A tyrosine at the end of a short run of valines and a glycine was the landmark of this binding site, a greasy strand with acidic residues and helices on either side. It belonged to the target, a DNA endonuclease I-HmuI-like NUMOD-like domain-containing protein from Lactococcus. All structures and binding effects here were predicted by computer, and none was measured in a lab.

The target sequence: MTTWTDEMKAQVSKKWLNPFIVLDYKDDVVGVYRNSKQCERENEFGFSSMGIRNCLNGRAKTHKGFRFEKISIELYKESTGEE

The starting nanobody, numbered sequentially along its chain: EVQLVESGGGLVQAGGSLRLFCAASGFDVDGGINAWLRQAPGKRREWVADIVLRNRVRYADSVKDRFTISRDNAKNTVSLQMNSLKPEDTAIYFCARIEYLPPVFYGREEEFYDYWGQGTQVTVSS

Structure prediction before any mutation:
Amino acid sequence: MTTWTDEMKAQVSKKWLNPFIVLDYKDDVVGVYRNSKQCERENEFGFSSMGIRNCLNGRAKTHKGFRFEKISIELYKESTGEE
Amino acid sequence: EVQLVESGGGLVQAGGSLRLFCAASGFDVDGGINAWLRQAPGKRREWVADIVLRNRVRYADSVKDRFTISRDNAKNTVSLQMNSLKPEDTAIYFCARIEYLPPVFYGREEEFYDYWGQGTQVTVSS
Repeated sequence: MTTWTDEMKAQVSKKWLNPFIVLDYKDDVVGVYRNSKQCERENEFGFSSMGIRNCLNGRAKTHKGFRFEKISIELYKESTGEE
Repeated sequence: EVQLVESGGGLVQAGGSLRLFCAASGFDVDGGINAWLRQAPGKRREWVADIVLRNRVRYADSVKDRFTISRDNAKNTVSLQMNSLKPEDTAIYFCARIEYLPPVFYGREEEFYDYWGQGTQVTVSS
């Protein structure tokens, strides 16, 4: 069925934990991601990794009208159930 | 084993206030999404407010600045303070919960909720 076990997927995901939330123009949280590469692959708004990173690093305030804020690994794991 | 029990509903005059409570068991209210939705007669359930990521609150435009959602971790409850009530706020109010956030979420569609309370009636007379 799957080429990856749940344990293998979890291990790869943990390697790149740099989590953040996505906020819309009303400052409502609309997404939570492990890293910018996951967000680029899975978002519905056309975000690019470069645009995301520029916001996270403070080089830009918004990307495609959205804001991006880093969150702690602890909050990310609690909120998503990832180990 | 997860249970949500709403209370605090009732009849109130327009302009009045009510506070709803959602008592949770089988999980801690400090994670996931904890939400209030409401169903007016003859309508689908609509999202009202929620708490995500411990302390970030979100509101439907129709209730913003009149309703305040809050959480009491010690009592394991979520509450909804409803001020300046209008007849159009008349509905059955449900608390609901999503246990873990998916990567993309809006928390608004009723199909996303894992658990629901039985509902409590709020009636606002003109």

The nanobody's CDR3 loop lay along the target's V30 to Y33, while CDR2 met a hydrophobic patch and the acidic residues around it. Each trial mutated the incumbent, the best binder so far.

Trial 1 combined Y100V and L101T in CDR3. Y100 had rested on the target's T80 and G81, while L101 had touched target V32 and S79, sharing a backbone hydrogen bond with the latter. Predicted affinity was far lower, and the variant could not be placed reliably. Two shorter, beta-branched side chains may have covered too little surface, though their effects could not be separated.

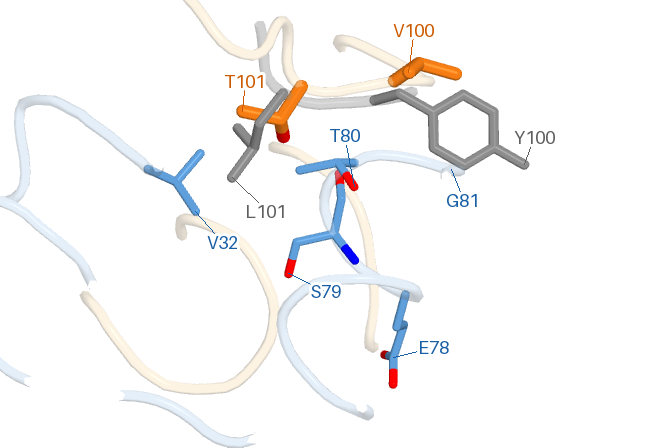
Y100V and L101T laid onto the incumbent's pose, with old side chains gray, new ones orange, and target V32 and E78 to G81 blue. Dashes in these pictures mark polar contacts in a single prediction; a bond that most other predictions lack is treated as absent in the text.

Trial 2 made E99H, at a CDR3 position with no steady target contact. The modelled interface was about as good as before. The histidine grazed target S79, and the binder's Y106 lost its contact with target V30. The negative charge at 99 seemed dispensable, but the incumbent stayed.

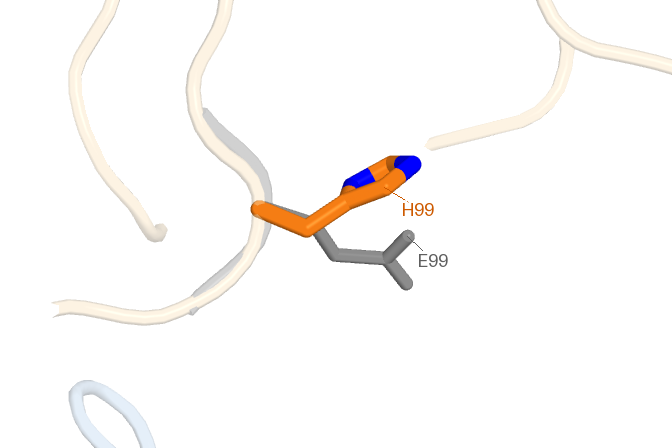
E99H, with no target residue near enough to draw.

Trial 3 paired R56Q in CDR2 with Y106V in CDR3. R56 had lain against target I21 and V29 and formed a salt bridge with E69, while Y106 had covered target V30 and F45. The pair was predicted to destabilize the complex severely. No dependable pose emerged, and the missing charge, the missing ring or both could have been responsible.

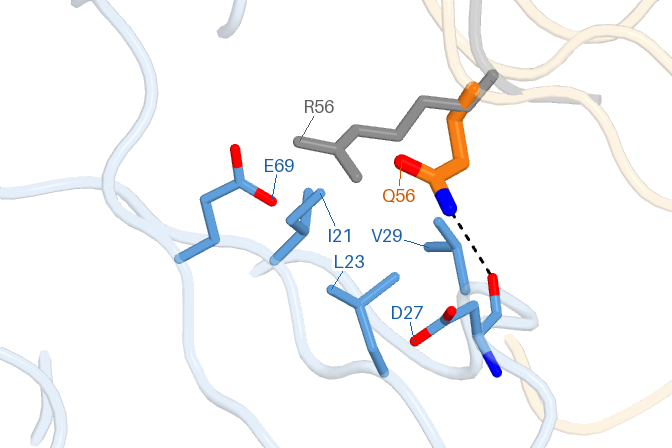
R56Q beside target I21, V29 and E69.

In trial 4, F105P replaced a CDR3 phenylalanine that had spanned target V29 through V32 and hydrogen-bonded, backbone to backbone, with V30. This variant was predicted to bind far worse, and its position on the target was uncertain. Proline lacks both an aromatic ring and a backbone NH, so it probably disrupted packing and strand pairing together.

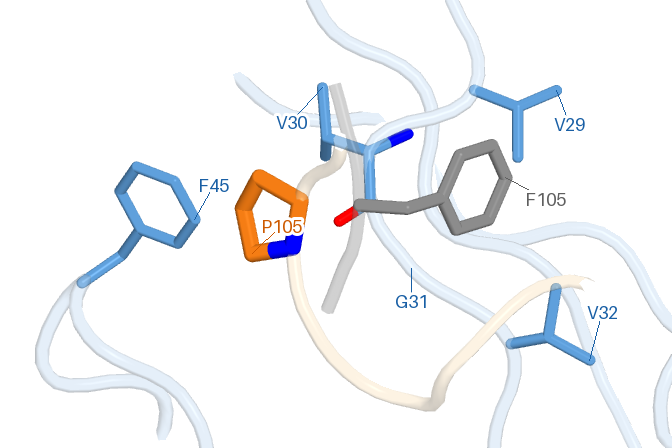
F105P against target V29 to V32 and F45.

Trial 5 brought together R58W and L101V. In CDR2, R58 had leaned on target D28 and hydrogen-bonded to the backbone of V29, while L101 had bridged target V32 and S79. The modelled interface deteriorated sharply, leaving no trustworthy contacts to inspect. Tryptophan may have been too bulky, or valine too short.

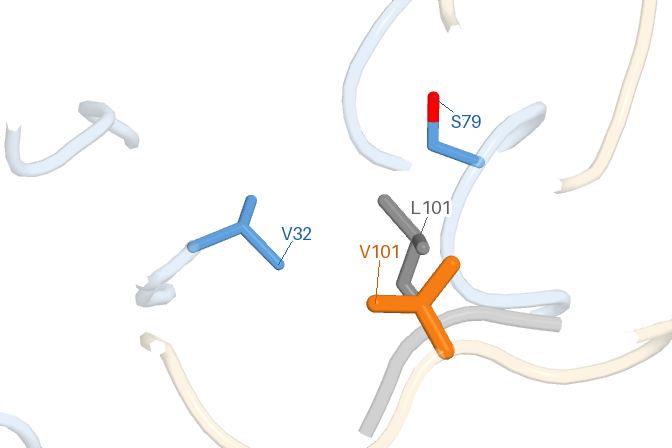
L101V laid onto the incumbent's pose, near target V32 and S79.

Trial 6 combined R56S and L101T, changing the arginine that paired with target E69 and the leucine that met target V32 and S79. Predicted affinity was much lower, with no convincing pose. Both mutations put small polar groups where longer side chains had covered hydrophobic surface, a plausible cost at either position.

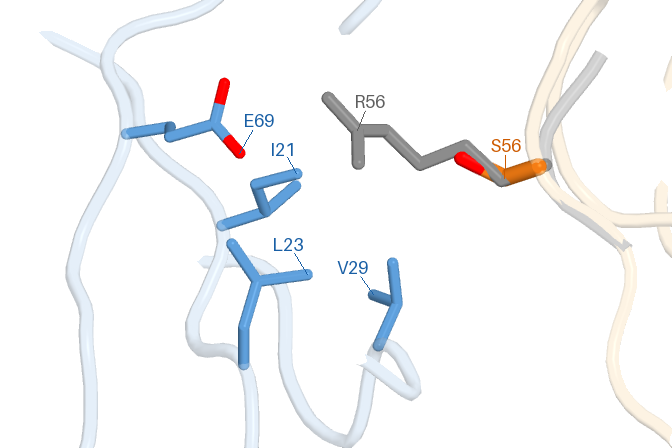
R56S laid onto the incumbent's pose, with target I21, L23, V29 and E69.

Trial 7 tested L53F, at a CDR2 leucine nestled among target I21, V29 and L75. The variant was predicted to bind worse and could not be positioned with confidence. Since phenylalanine is also hydrophobic, its size or flat shape was the likelier problem.

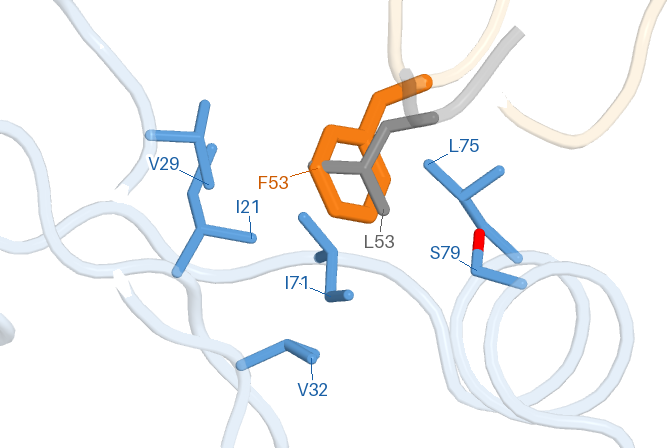
L53F among target I21, V29, V32 and L75.

With F105T, trial 8 returned to the ring lying across target V29 to V32. The mutation was predicted to destabilize the complex greatly, and no reliable pose was found. Threonine keeps the backbone NH that proline lacks, which suggested that the phenylalanine side chain itself mattered.

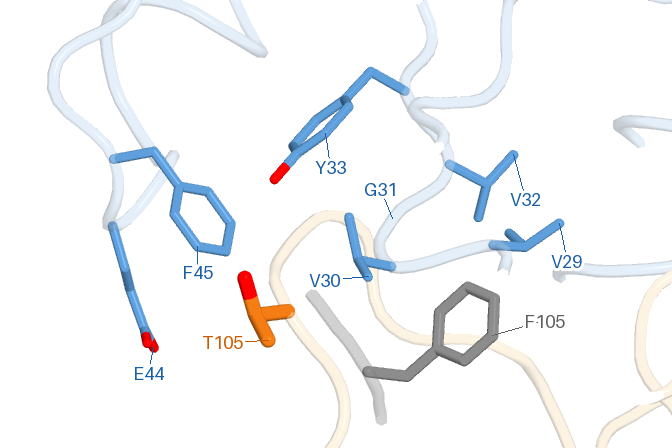
F105T beside target V29 to Y33, E44 and F45.

Trial 9 made L101Y alone, at the leucine touching target V32 and S79. Predicted affinity was lower. The binding geometry was unresolved, but a large ring with a polar tip may have fitted poorly between the target's strand and helix.

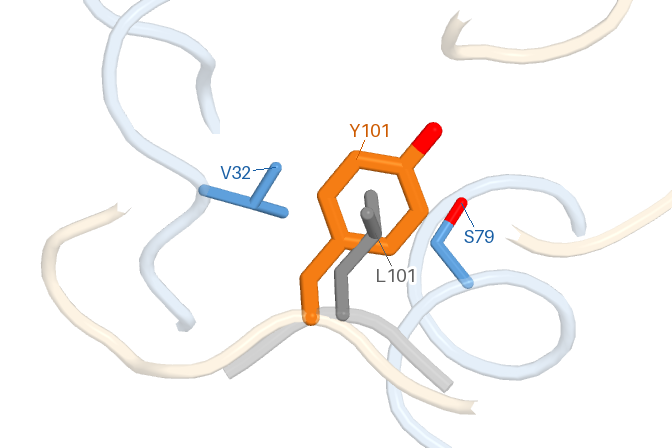
L101Y near target V32 and S79.

Trial 10 joined G31V in CDR1 to V104S in CDR3. The binder's G31 had only brushed target E78, and V104 had made glancing contact with target V30, Y33, E42 and E44. The modelled interface improved, and this variant became the incumbent. V31 now rested against target E78, while S104 hydrogen-bonded to target Y33 and the backbone of E42. Valine offered packing that glycine could not, and a hydroxyl plausibly suited the site's polar rim, but neither mutation was tested alone.

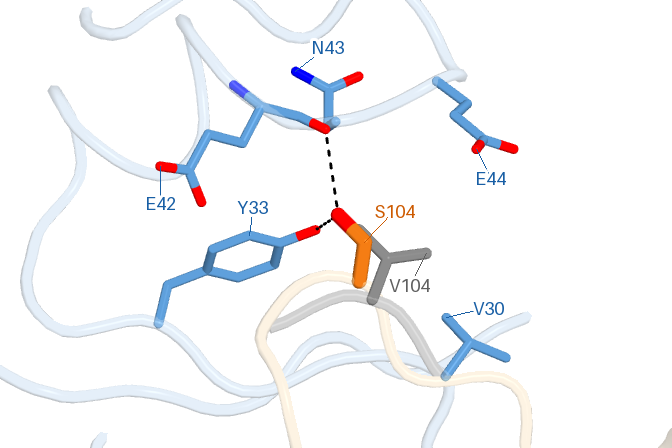
V104S with target V30, Y33, E42 and E44.

Trial 11 introduced I98R, at a CDR3 residue with no lasting contact with the target. It was predicted to bind better, so it was carried forward. R98 made no steady contact either. Elsewhere, the backbone hydrogen bond between F105 and target V30, seen in the starting design, reappeared, and R56 came away from target I21. The arginine may have adjusted the loop or complemented the site's negative charge from a distance.

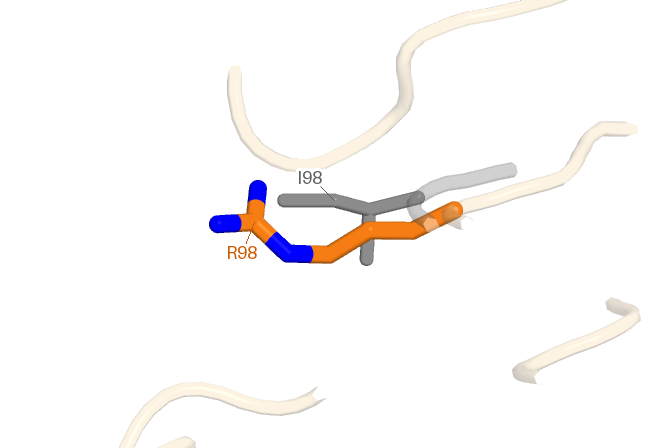
I98R, with no target residue within drawing range.

Trial 12 made V31H, replacing the valine that lay against target E78. Predicted affinity hardly moved, and valine was retained. Histidine touched the same glutamate, while the binder's R54 gained a salt bridge with target E74 and Y106 gained packing and a hydrogen bond with target E44. The contacts did not explain why these additions brought no benefit.

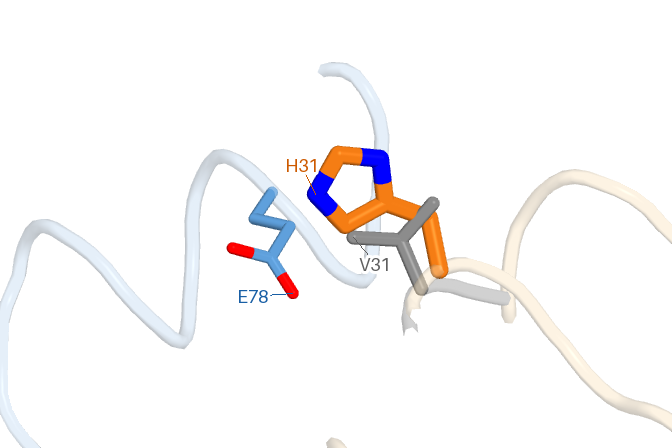
V31H next to target E78.

In trial 13, R58M removed the arginine that touched target D28 and hydrogen-bonded to the V29 backbone. The complex was predicted to be about as stable, and the incumbent stood. Methionine lay against both target residues, R56 regained target I21, and the binder's R108 formed a hydrogen bond to the backbone of target V29. That substitute bond and the extra packing may have offset the loss.

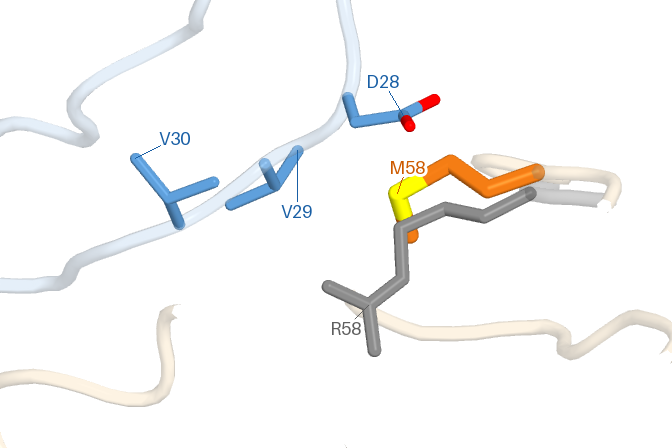
R58M beside target D28, V29 and V30.

Trial 14 combined L53D and F105Y, altering the leucine among target I21, V29 and L75 and the ring over target V29 to V32. The pair was predicted to bind much worse, with no credible pose. Burying a carboxylate in a hydrophobic patch is usually costly, although the added tyrosine hydroxyl could also have interfered.

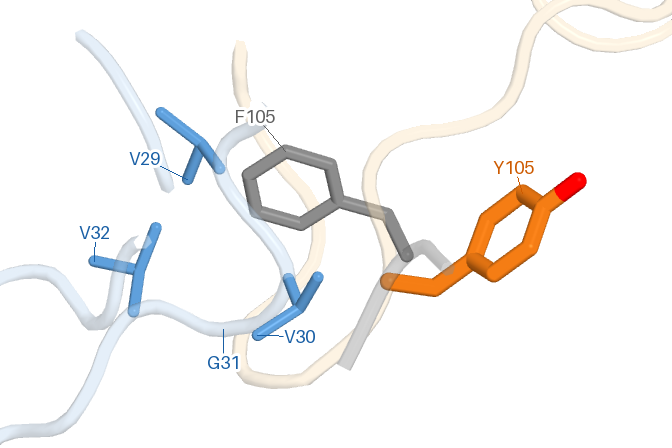
F105Y over target V29 to V32.

Trial 15 tried R58L, again at the arginine contacting target D28 and the V29 backbone. The modelled interface deteriorated badly. Leucine touched only target D28, and no substitute hydrogen bond appeared. Its branched side chain perhaps could not reach along the surface as arginine and methionine did.

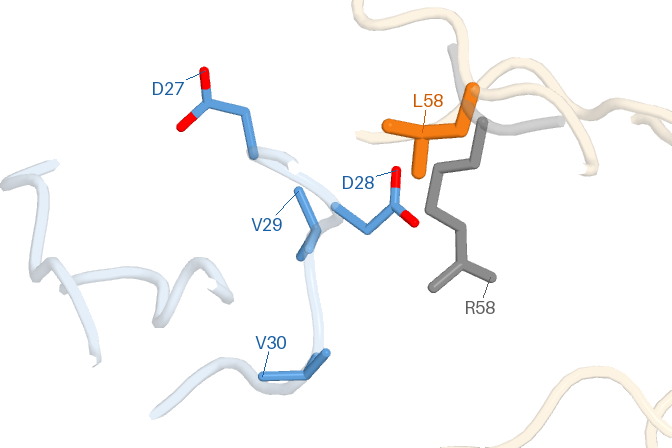
R58L near target D27 to V30.

Trial 16 made I33L, at a CDR1 residue without any steady target contact. The mutation was predicted to stabilize the complex and was kept. Leucine also made no steady contact, so the interface offered no direct explanation. Better packing within the nanobody was one possibility.

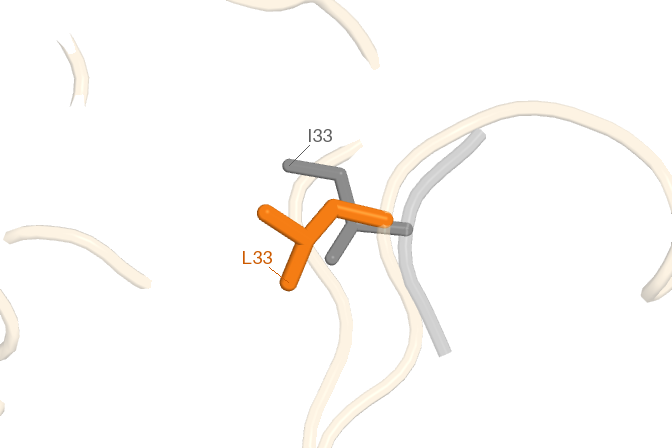
I33L, with no target residue close enough to show.

The best design overall carried G31V, I33L, I98R and V104S. Its predicted affinity was far higher than the starting design's, and its interface was modelled with confidence. In that model, S104 hydrogen-bonded to target E44 in place of its earlier partners.

The final sequence: EVQLVESGGGLVQAGGSLRLFCAASGFDVDVGLNAWLRQAPGKRREWVADIVLRNRVRYADSVKDRFTISRDNAKNTVSLQMNSLKPEDTAIYFCARREYLPPSFYGREEEFYDYWGQGTQVTVSS

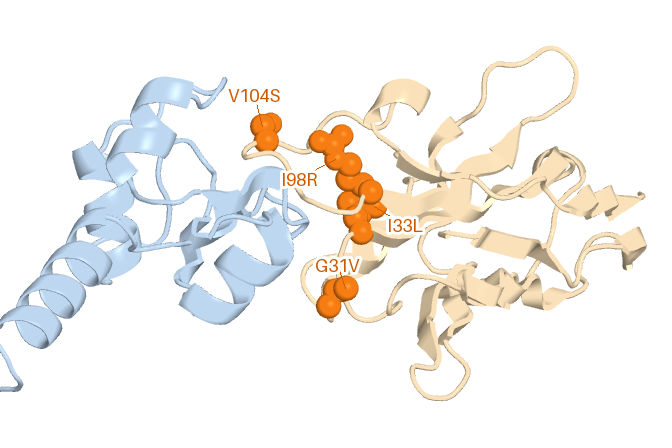
The final complex, with the target pale blue, the binder pale orange and side chains that differ from the start as orange spheres.

Against this target, the predictions favored a closely fitted hydrophobic centre: F105 across the valine-rich strand, L53 among target I21, V29 and L75, and L101 on target V32. Backbone hydrogen bonds from L101, P103 and F105 held CDR3 in place. Around that centre, the best model paired R54, R56 and D61 with target E78, E69 and K26, respectively, and kept tyrosines at 100 and 106, though none of these was tested alone. Position 58 did best with a long, flexible side chain, arginine or methionine, that reached target V29.

At the edges, the predictions favored valine or histidine at 31 together with serine at 104, and away from direct contact, leucine at 33 and arginine at 98. They argued against aromatic replacements for L53 or L101, proline or threonine at 105, and leucine at 58. Every combination that shortened R56 or L101, or put a charge at 53, was also predicted to bind far worse.